Target: nucleotidyltransferase, a bacterial protein (possibly one domain of it): MLSKEDIKQVLLEKRTELERFGIKRIGIFGSFVRNEQKPDSDLDIMVEYLPGQKTFQNYMQFAFFLEDTFQRKIDLVTPESISKYIYPYVKKEIEYVSLVA

Starting binder, a nanobody numbered sequentially along its chain: QVQLQESGGGLVQAGGSLRLSCVASGRISSTAIFVWFRQAPGKERKFVAAILIYTTIYAESVKGRFTISRDNAKNTVHLQMNSLKPEDTAVYYCHSREPFGGDDYWGKGTQVTVSS

Backbone model:
């Protein structure tokens, strides 16, 4: 069964492709980060972009990449789309993938 | 150009249930994030529940009592409120935003009053 460790490893292996999308860092939250995932669980991802790199094209390309790579439904959000009232609940559990060695 | 309309509020006794609806009209995507907020008189607007594209999130004060759900075919989000308490009394607002970001859309609110 896919785990958060598997997801982190795949994202690190694809670092070069992810850098082309202008991504600063990637956060995993939801059932995967809590180890409560089922075989058909959605993957919940927060993405932060480098300055000037938050574009709809980069967002959609990353969404397509995630769907193709992990073969499941993806919740892909940005910090700006999450209200200050929701963010504390996400922040409690979010785990970031470092793309920098 | 997106309008949100809440319904289902009213007066209910403590321990009762209500089901709120938020109907979106106009061009709203199936990926939109929906949030219920509530505001008691003289207090700040507080988060109640959210549904991202798929994942649900609840304020601790409503966990286990309230359920948010989405019907994309009808562009409607529901808030099922069970085991209501007087402290749940508030105007409940529906809010929507795209996951990439962009414009906020707000409903005008629906009053929920829970009597002891």

Every structure and every outcome below is computed; the verdicts reflect how good an interface is predicted to be, and no experiment stands behind them.

## Step 1: Y54H and F100W

Up, down, or flat: predicted binding after Y54H (CDR2) and F100W (CDR3) are made together in the starting design, the first incumbent?

Prediction: Flat. The starting design remains the incumbent. Binder Tyr54 lies against target Asp42, Lys73, Ile74 and Asp75, and its backbone hydrogen-bonds to Asp75. His54 keeps that bond and all those neighbors except Ile74. Phe100 sits among target Lys54, Thr55, Phe56 and Tyr59, with backbone hydrogen bonds to Lys54 and Thr78. Trp100 keeps only Phe56 and Tyr59. A likely reason for the small effect is that both replacements are still aromatic.

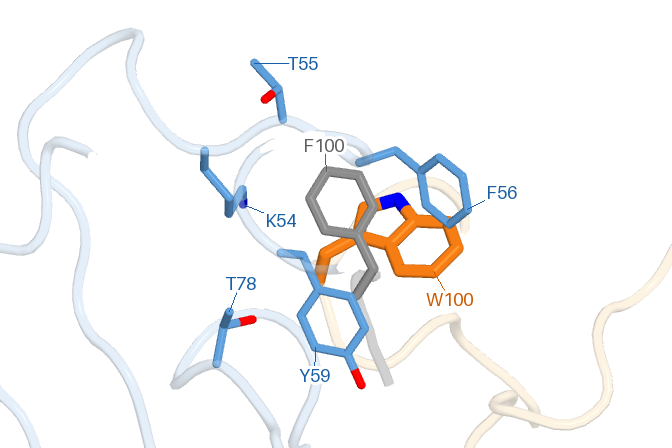
Close-up of F100W, with the old side chain gray, the new one orange, and target residues including Lys54, Phe56 and Tyr59 blue. Throughout, dashed lines are the polar contacts of just the one model drawn; the text follows the consensus of the predictions, so the two can differ.

## Step 2: A50D, I53K and P99Y

Determine whether predicted binding rises after A50D and I53K (both CDR2) and P99Y (CDR3) are made in the incumbent.

Prediction: No, it falls, and by a large margin. The incumbent stays. Ala50 rests on target Ile86, Ile53 offers a backbone hydrogen bond to Asp75, and Pro99 touches Val77 while its backbone bonds to Thr78 and Ser81. The model finds no placement it trusts for the variant, so the new contacts are unknown. One plausible problem is Asp50, which would bring a negative charge up to oily Ile86. The three changes cannot be separated.

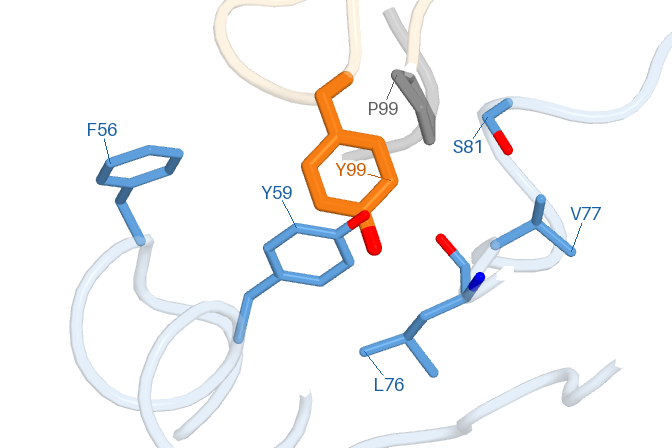
Close-up of P99Y, the variant laid onto the earlier design's pose, with target residues including Phe56, Tyr59 and Val77.

## Step 3: I53R, Y54F and P99E

Verdict on I53R and Y54F (CDR2) with P99E (CDR3), by predicted binding against the incumbent?

Prediction: Detrimental, strongly so. The incumbent is unchanged. The old residues supply backbone hydrogen bonds to target Asp75 from positions 53 and 54, and to Thr78 and Ser81 from Pro99. No reliable pose emerges to show what replaces them. Glu99 is a reasonable suspect, since it puts a charge where Pro99 meets oily Val77. Phe54 also lacks tyrosine's hydroxyl, but nothing here isolates either change.

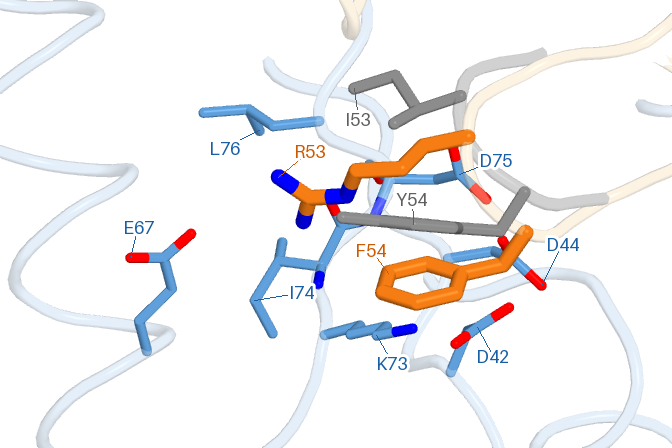
Close-up of Y54F and I53R, the variant laid onto the earlier design's pose, with target residues including Asp42, Lys73 and Asp75.

## Step 4: I33Y, I53R and F100Q

Identify the impact of I33Y (CDR1), I53R (CDR2) and F100Q (CDR3), made together in the incumbent, on the predicted binding strength of this binder.

Prediction: Binding strength decreases, plainly. The incumbent holds. Ile33 has only slight contact with target Val77, Ser81 and Ile82, whereas Phe100 is buried among Lys54, Thr55, Phe56 and Tyr59. The variant's pose is too uncertain to read. Gln100 probably hurts, because a polar amide is a poor substitute for an oily ring beside Phe56 and Tyr59, though its two companions may share the blame.

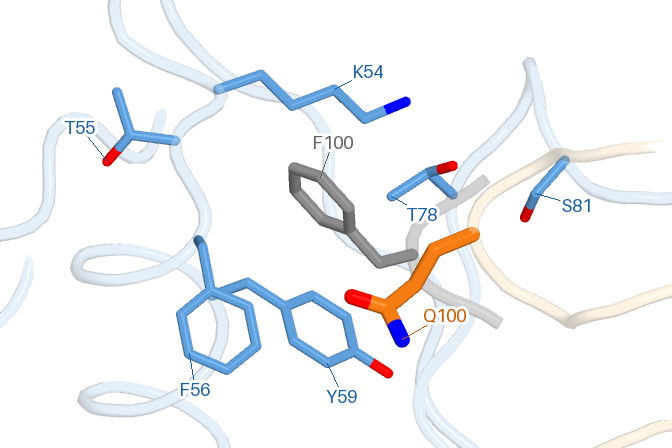
Close-up of F100Q, with target residues including Lys54, Phe56 and Tyr59.

## Step 5: L52V and Y54V

Up, down, or flat: predicted binding after L52V and Y54V, both in CDR2 of the incumbent?

Prediction: Down, a long way. The incumbent stands. Leu52 covers target Phe29 and Asp75; Tyr54 reaches across Asp42, Lys73, Ile74 and Asp75. The model offers no dependable view of the variant. The likely cost is size: valine is smaller than either residue it replaces, and at 54 it also removes the aromatic ring. Which loss matters more is not shown.

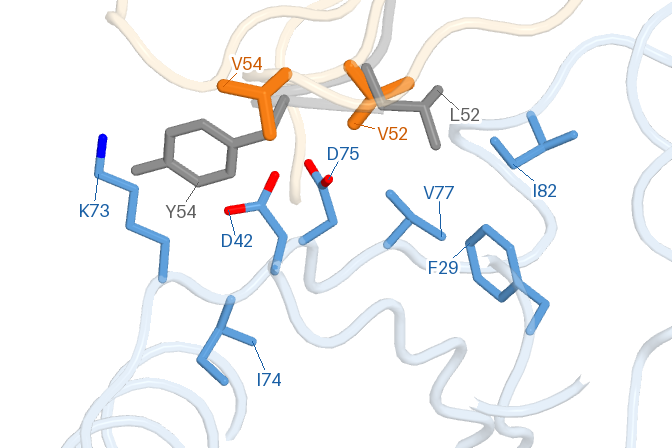
Close-up of Y54V and L52V, the variant laid onto the earlier design's pose, with target residues including Phe29, Asp42, Lys73 and Asp75.

## Step 6: L52K and T55Y

Determine whether predicted binding rises after L52K and T55Y, both in CDR2 of the incumbent.

Prediction: No, it falls, again heavily. The incumbent carries on. Thr55 is a small polar residue that hydrogen-bonds to target Asp44 and Asp75, and its backbone bonds to Asp75 too. Leu52 lies on Phe29 and Asp75. With no trustworthy pose, the fate of these contacts is open. A fair inference is that tyrosine is too bulky for the place threonine fills, but L52K could be equally responsible.

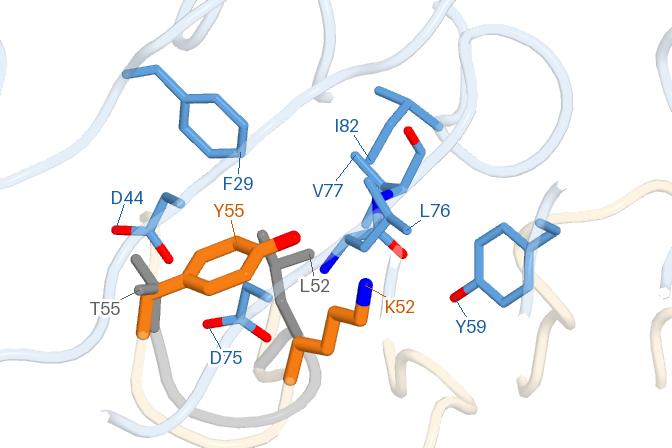
Close-up of T55Y and L52K, the variant laid onto the earlier design's pose, with target residues including Phe29, Asp44 and Asp75.

## Step 7: R97T and E98Q

Verdict on R97T and E98Q, neighbors in CDR3 of the incumbent, by predicted binding?

Prediction: Detrimental, by a plain margin. The incumbent is kept. The side chain of Arg97 hydrogen-bonds to the backbone of target Glu80 and lies against Ser81. Glu98 has only a faint contact with Ser81. The variant cannot be placed with confidence, but threonine is much shorter than arginine and uncharged, so lost reach at 97 is the likelier cause.

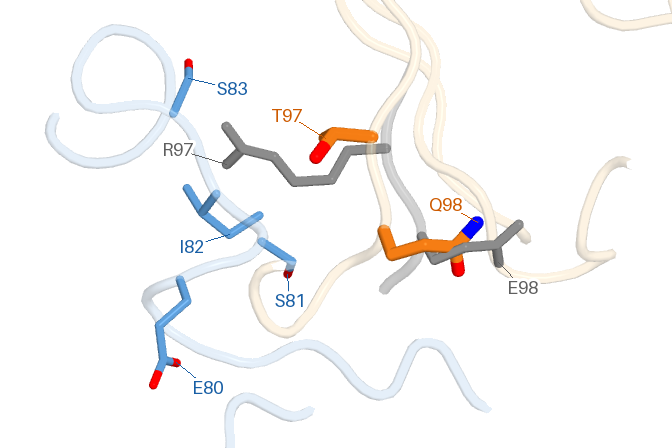
Close-up of R97T and E98Q, the variant laid onto the earlier design's pose, with target residues Glu80, Ser81, Ile82 and Ser83.

## Step 8: I53T and F100L

Identify the impact of I53T (CDR2) and F100L (CDR3), made in the incumbent, on the predicted binding strength of this binder.

Prediction: Binding strength is essentially unaffected. The starting design is still the incumbent. Thr53 keeps the backbone hydrogen bond to target Asp75. Leu100 still covers Phe56 and Tyr59 and keeps the backbone bond to Lys54, but loses the one to Thr78. Pro99 also loses its backbone-to-backbone bond with Thr78, while Ile33 now rests on Ser81. Leucine's oily character probably lets it stand in for phenylalanine.

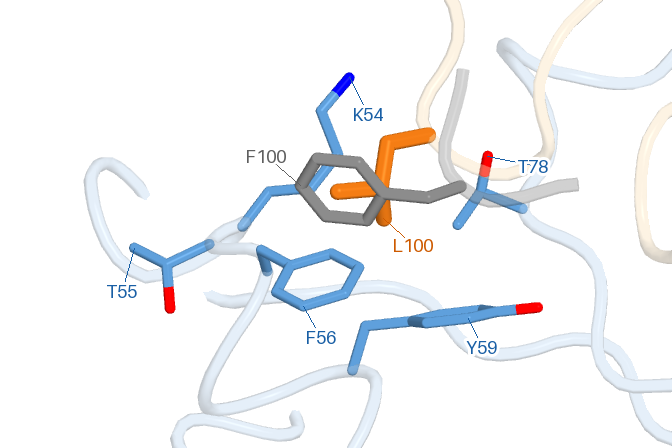
Close-up of F100L, with target residues including Lys54, Phe56, Tyr59 and Thr78.

## Step 9: T31H and F100I

Up, down, or flat: predicted binding after T31H (CDR1) and F100I (CDR3) in the incumbent?

Prediction: Up, by a plain margin. This design, with His31 and Ile100, becomes the incumbent. Thr31 has no steady contact with the target; His31 lies against Tyr59 and hydrogen-bonds to it. Ile100 still touches Lys54, Thr55, Phe56 and Tyr59, but without Phe100's backbone hydrogen bonds. Pro99 gives up its backbone bond to Ser81 and its backbone-to-backbone bond with Thr78. Ile33 gains Ser81 and Ile82, and Leu52 gains Val77. The new histidine contact plausibly helps, though the two changes are not tested apart.

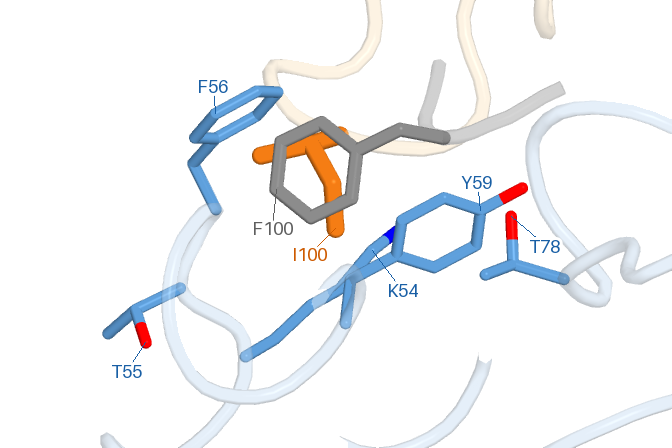
Close-up of F100I, with target residues including Lys54, Thr55, Phe56 and Tyr59.

## Step 10: L52D and R97K

Determine whether predicted binding rises after L52D (CDR2) and R97K (CDR3) in the new incumbent.

Prediction: No, it falls, by a large margin. The His31 and Ile100 design stays the incumbent. Leu52 now lies on target Phe29, Asp75 and Val77, and Arg97 on Ser81 and Ser83, with its hydrogen bond to the backbone of Glu80. No convincing pose shows the replacements. Asp52 would set a negative charge beside the target's own Asp75, a likely source of repulsion. R97K keeps the positive charge, but its own effect stays hidden.

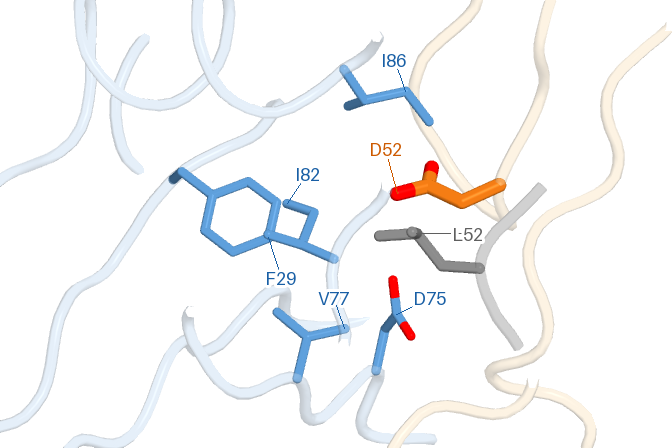
Close-up of L52D, with target residues including Phe29, Asp75 and Val77.

## Step 11: Y54L, R97M and P99R

Verdict on Y54L (CDR2) with R97M and P99R (both CDR3), by predicted binding against the incumbent?

Prediction: Detrimental, plainly. The incumbent survives. Here the model moves the binder to a different pose. Leu54 leaves Asp42, Ile74 and Asp75 for target Glu67, Arg72 and Lys73, with a backbone hydrogen bond to Glu67. Met97 makes only glancing contact with Phe56, Gln57 and Gln61. Arg99 touches Phe64 and forms a salt bridge with Asp68. The attraction between those opposite charges may favor the shift, but no single change can be held responsible.

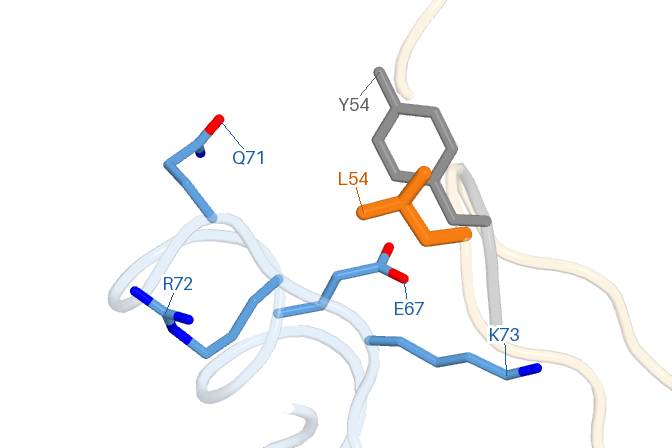
Close-up of Y54L, the old binder laid onto the new pose, with target residues Glu67, Gln71, Arg72 and Lys73.

## Step 12: L52Y and E98L

Identify the impact of L52Y (CDR2) and E98L (CDR3), made in the incumbent, on the predicted binding strength of this binder.

Prediction: Binding strength decreases, and greatly. The incumbent is untouched. Leu52 sits against target Phe29, Asp75 and Val77; Glu98 has just a light contact with Ser81. The variant has no pose worth interpreting. Tyrosine is larger than leucine, so a poor fit at 52 is a sensible guess, but E98L is not ruled out.

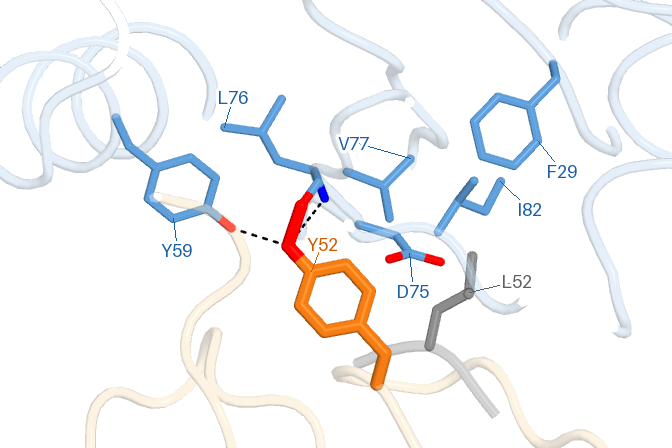
Close-up of L52Y, with target residues including Phe29, Asp75 and Val77.

## Step 13: Y54F, I57P and I100W

Up, down, or flat: predicted binding after Y54F and I57P (CDR2) and I100W (CDR3) in the incumbent?

Prediction: Down, by a wide margin. The incumbent remains. Tyr54 holds its place by Asp42, Lys73, Ile74 and Asp75, Ile57 lies on target Tyr89, and Ile100 fills the area around Phe56 and Tyr59. The model cannot settle the variant. Proline at 57 is one suspect, because it is smaller than isoleucine and stiffens the backbone. Trp100 is a less obvious one, having been tolerated alongside Y54H in the starting design.

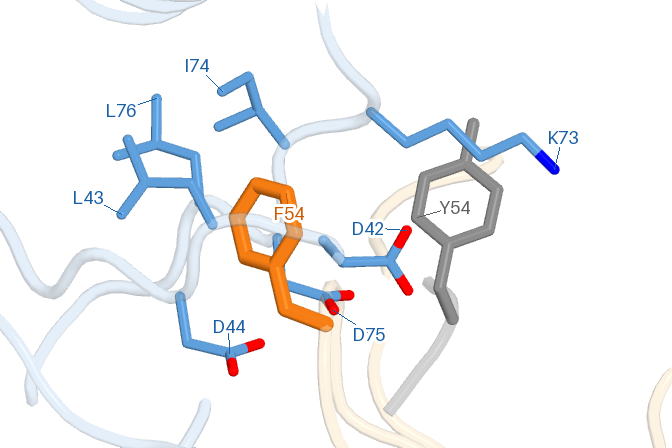
Close-up of Y54F, the variant laid onto the earlier design's pose, with target residues including Asp42, Lys73, Ile74 and Asp75.

## Step 14: I53T, E98G and I100L

Determine whether predicted binding rises after I53T (CDR2) with E98G and I100L (both CDR3) in the incumbent.

Prediction: Yes, it rises, and by a large margin. This design becomes the incumbent. Thr53 keeps the backbone hydrogen bond to target Asp75 but not Ile53's side-chain contact there. Gly98 touches Ser81 as lightly as Glu98 did. Leu100 keeps Lys54, Thr55, Phe56 and Tyr59 and adds a backbone bond to Lys54. His31 trades its hydrogen bond with Tyr59 for contact with Met60, Phe47 gains Tyr85, and Arg97 loses its bond to Glu80's backbone. These mixed exchanges do not explain so large a gain, and no one change earns the credit.

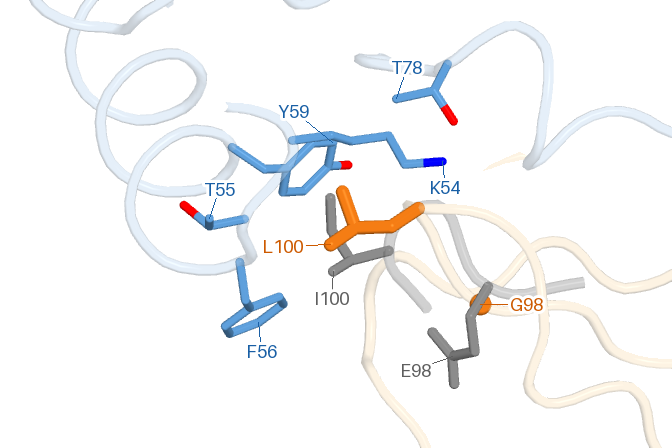
Close-up of I100L and E98G, with target residues including Lys54, Thr55, Phe56 and Tyr59.

## Step 15: A59G and P99V

Verdict on A59G (at the end of CDR2) and P99V (CDR3), by predicted binding against the incumbent?

Prediction: Detrimental, by a large margin. The incumbent is retained. Gly59 has the same slight contact with target Tyr89 as Ala59. Val99 keeps Pro99's contacts with Phe56 and Tyr59 and its backbone hydrogen bond to Thr78. The one listed loss is His31's contact with Tyr59, which seems too little to explain the drop. Glycine and valine both allow a more flexible backbone than the residues they replace, which may matter.

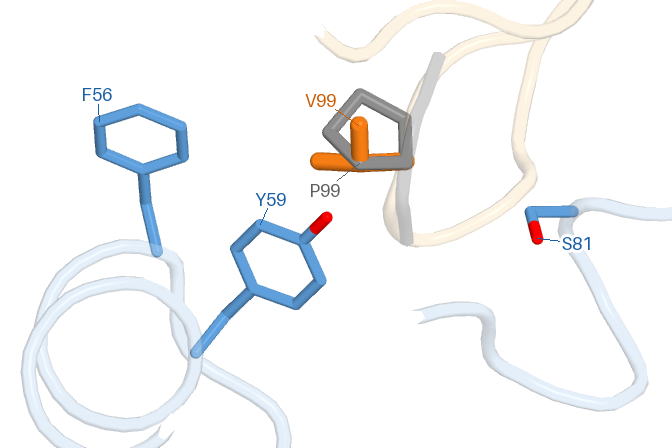
Close-up of P99V, with target residues Phe56, Tyr59 and Ser81.

## Step 16: L52R and Y58D

Identify the impact of L52R and Y58D, both in CDR2 of the incumbent, on the predicted binding strength of this binder.

Prediction: Binding strength decreases, by a large margin. The incumbent stays. Arg52 still touches target Phe29, Asp75 and Val77 and even adds a salt bridge with Asp44. Asp58 keeps Tyr58's faint contact with Tyr89. Phe47 gains Ile86, and Thr55 gains contact with Asp42 and Asp75. The contacts do not explain the fall; they show that an added salt bridge need not bring a better prediction.

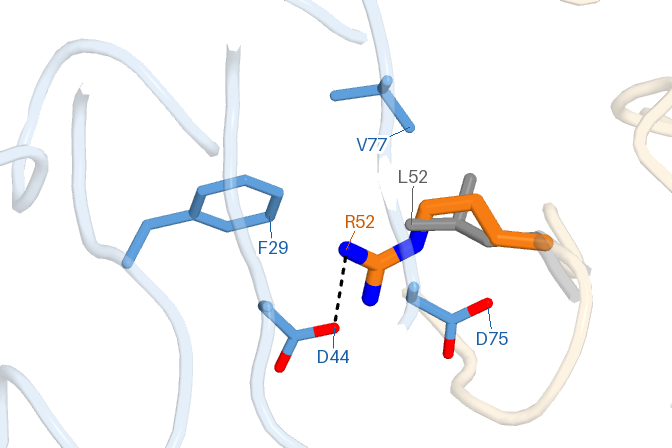
Close-up of L52R, with target residues Phe29, Asp44, Asp75 and Val77.

## The design that stands at the end

The best design is the one from step 14. It differs from the start by T31H, I53T, E98G and F100L, and its predicted binding is far better.

Final sequence: QVQLQESGGGLVQAGGSLRLSCVASGRISSHAIFVWFRQAPGKERKFVAAILTYTTIYAESVKGRFTISRDNAKNTVHLQMNSLKPEDTAVYYCHSRGPLGGDDYWGKGTQVTVSS

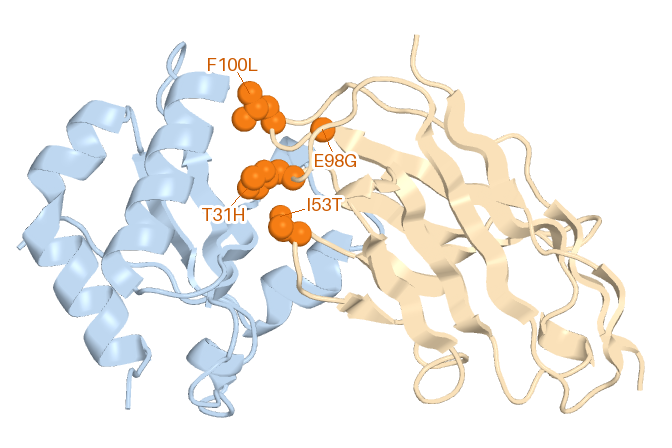
The whole final complex, target pale blue and binder pale orange, with the side chains that differ from the start as orange spheres.

## What this target wants from a binder

The predictions favor an oily residue at 100, set among target Lys54, Thr55, Phe56 and Tyr59. Leucine and isoleucine both appear in improved designs, while glutamine appears only in a decline. Tryptophan is flat in one combination and part of a large fall in another.

In CDR2, they favor leucine at 52, against Phe29, Asp75 and Val77. Valine, tyrosine, lysine, aspartate and arginine all coincide with declines, though never alone. Tyrosine suits 54, beside Asp42, Lys73, Ile74 and Asp75. Histidine is tolerated there, while sets containing phenylalanine, valine or leucine fall. Small, polar threonine suits 55, next to Asp44 and Asp75. Threonine also works at 53, where the backbone bond to Asp75 persists; sets with lysine or arginine there do poorly.

In CDR3, keeping Pro99 and Arg97 is the safer course, since every set that replaces either one declines. Glycine at 98 and histidine at 31, near Tyr59 and Met60, belong to improved designs, but their separate contributions are unproven.

What to avoid, on these predictions, is a charge at 52 or 99, a polar side chain at 100, and trust in contact counts alone: the last two steps keep most of their contacts and still fall far behind.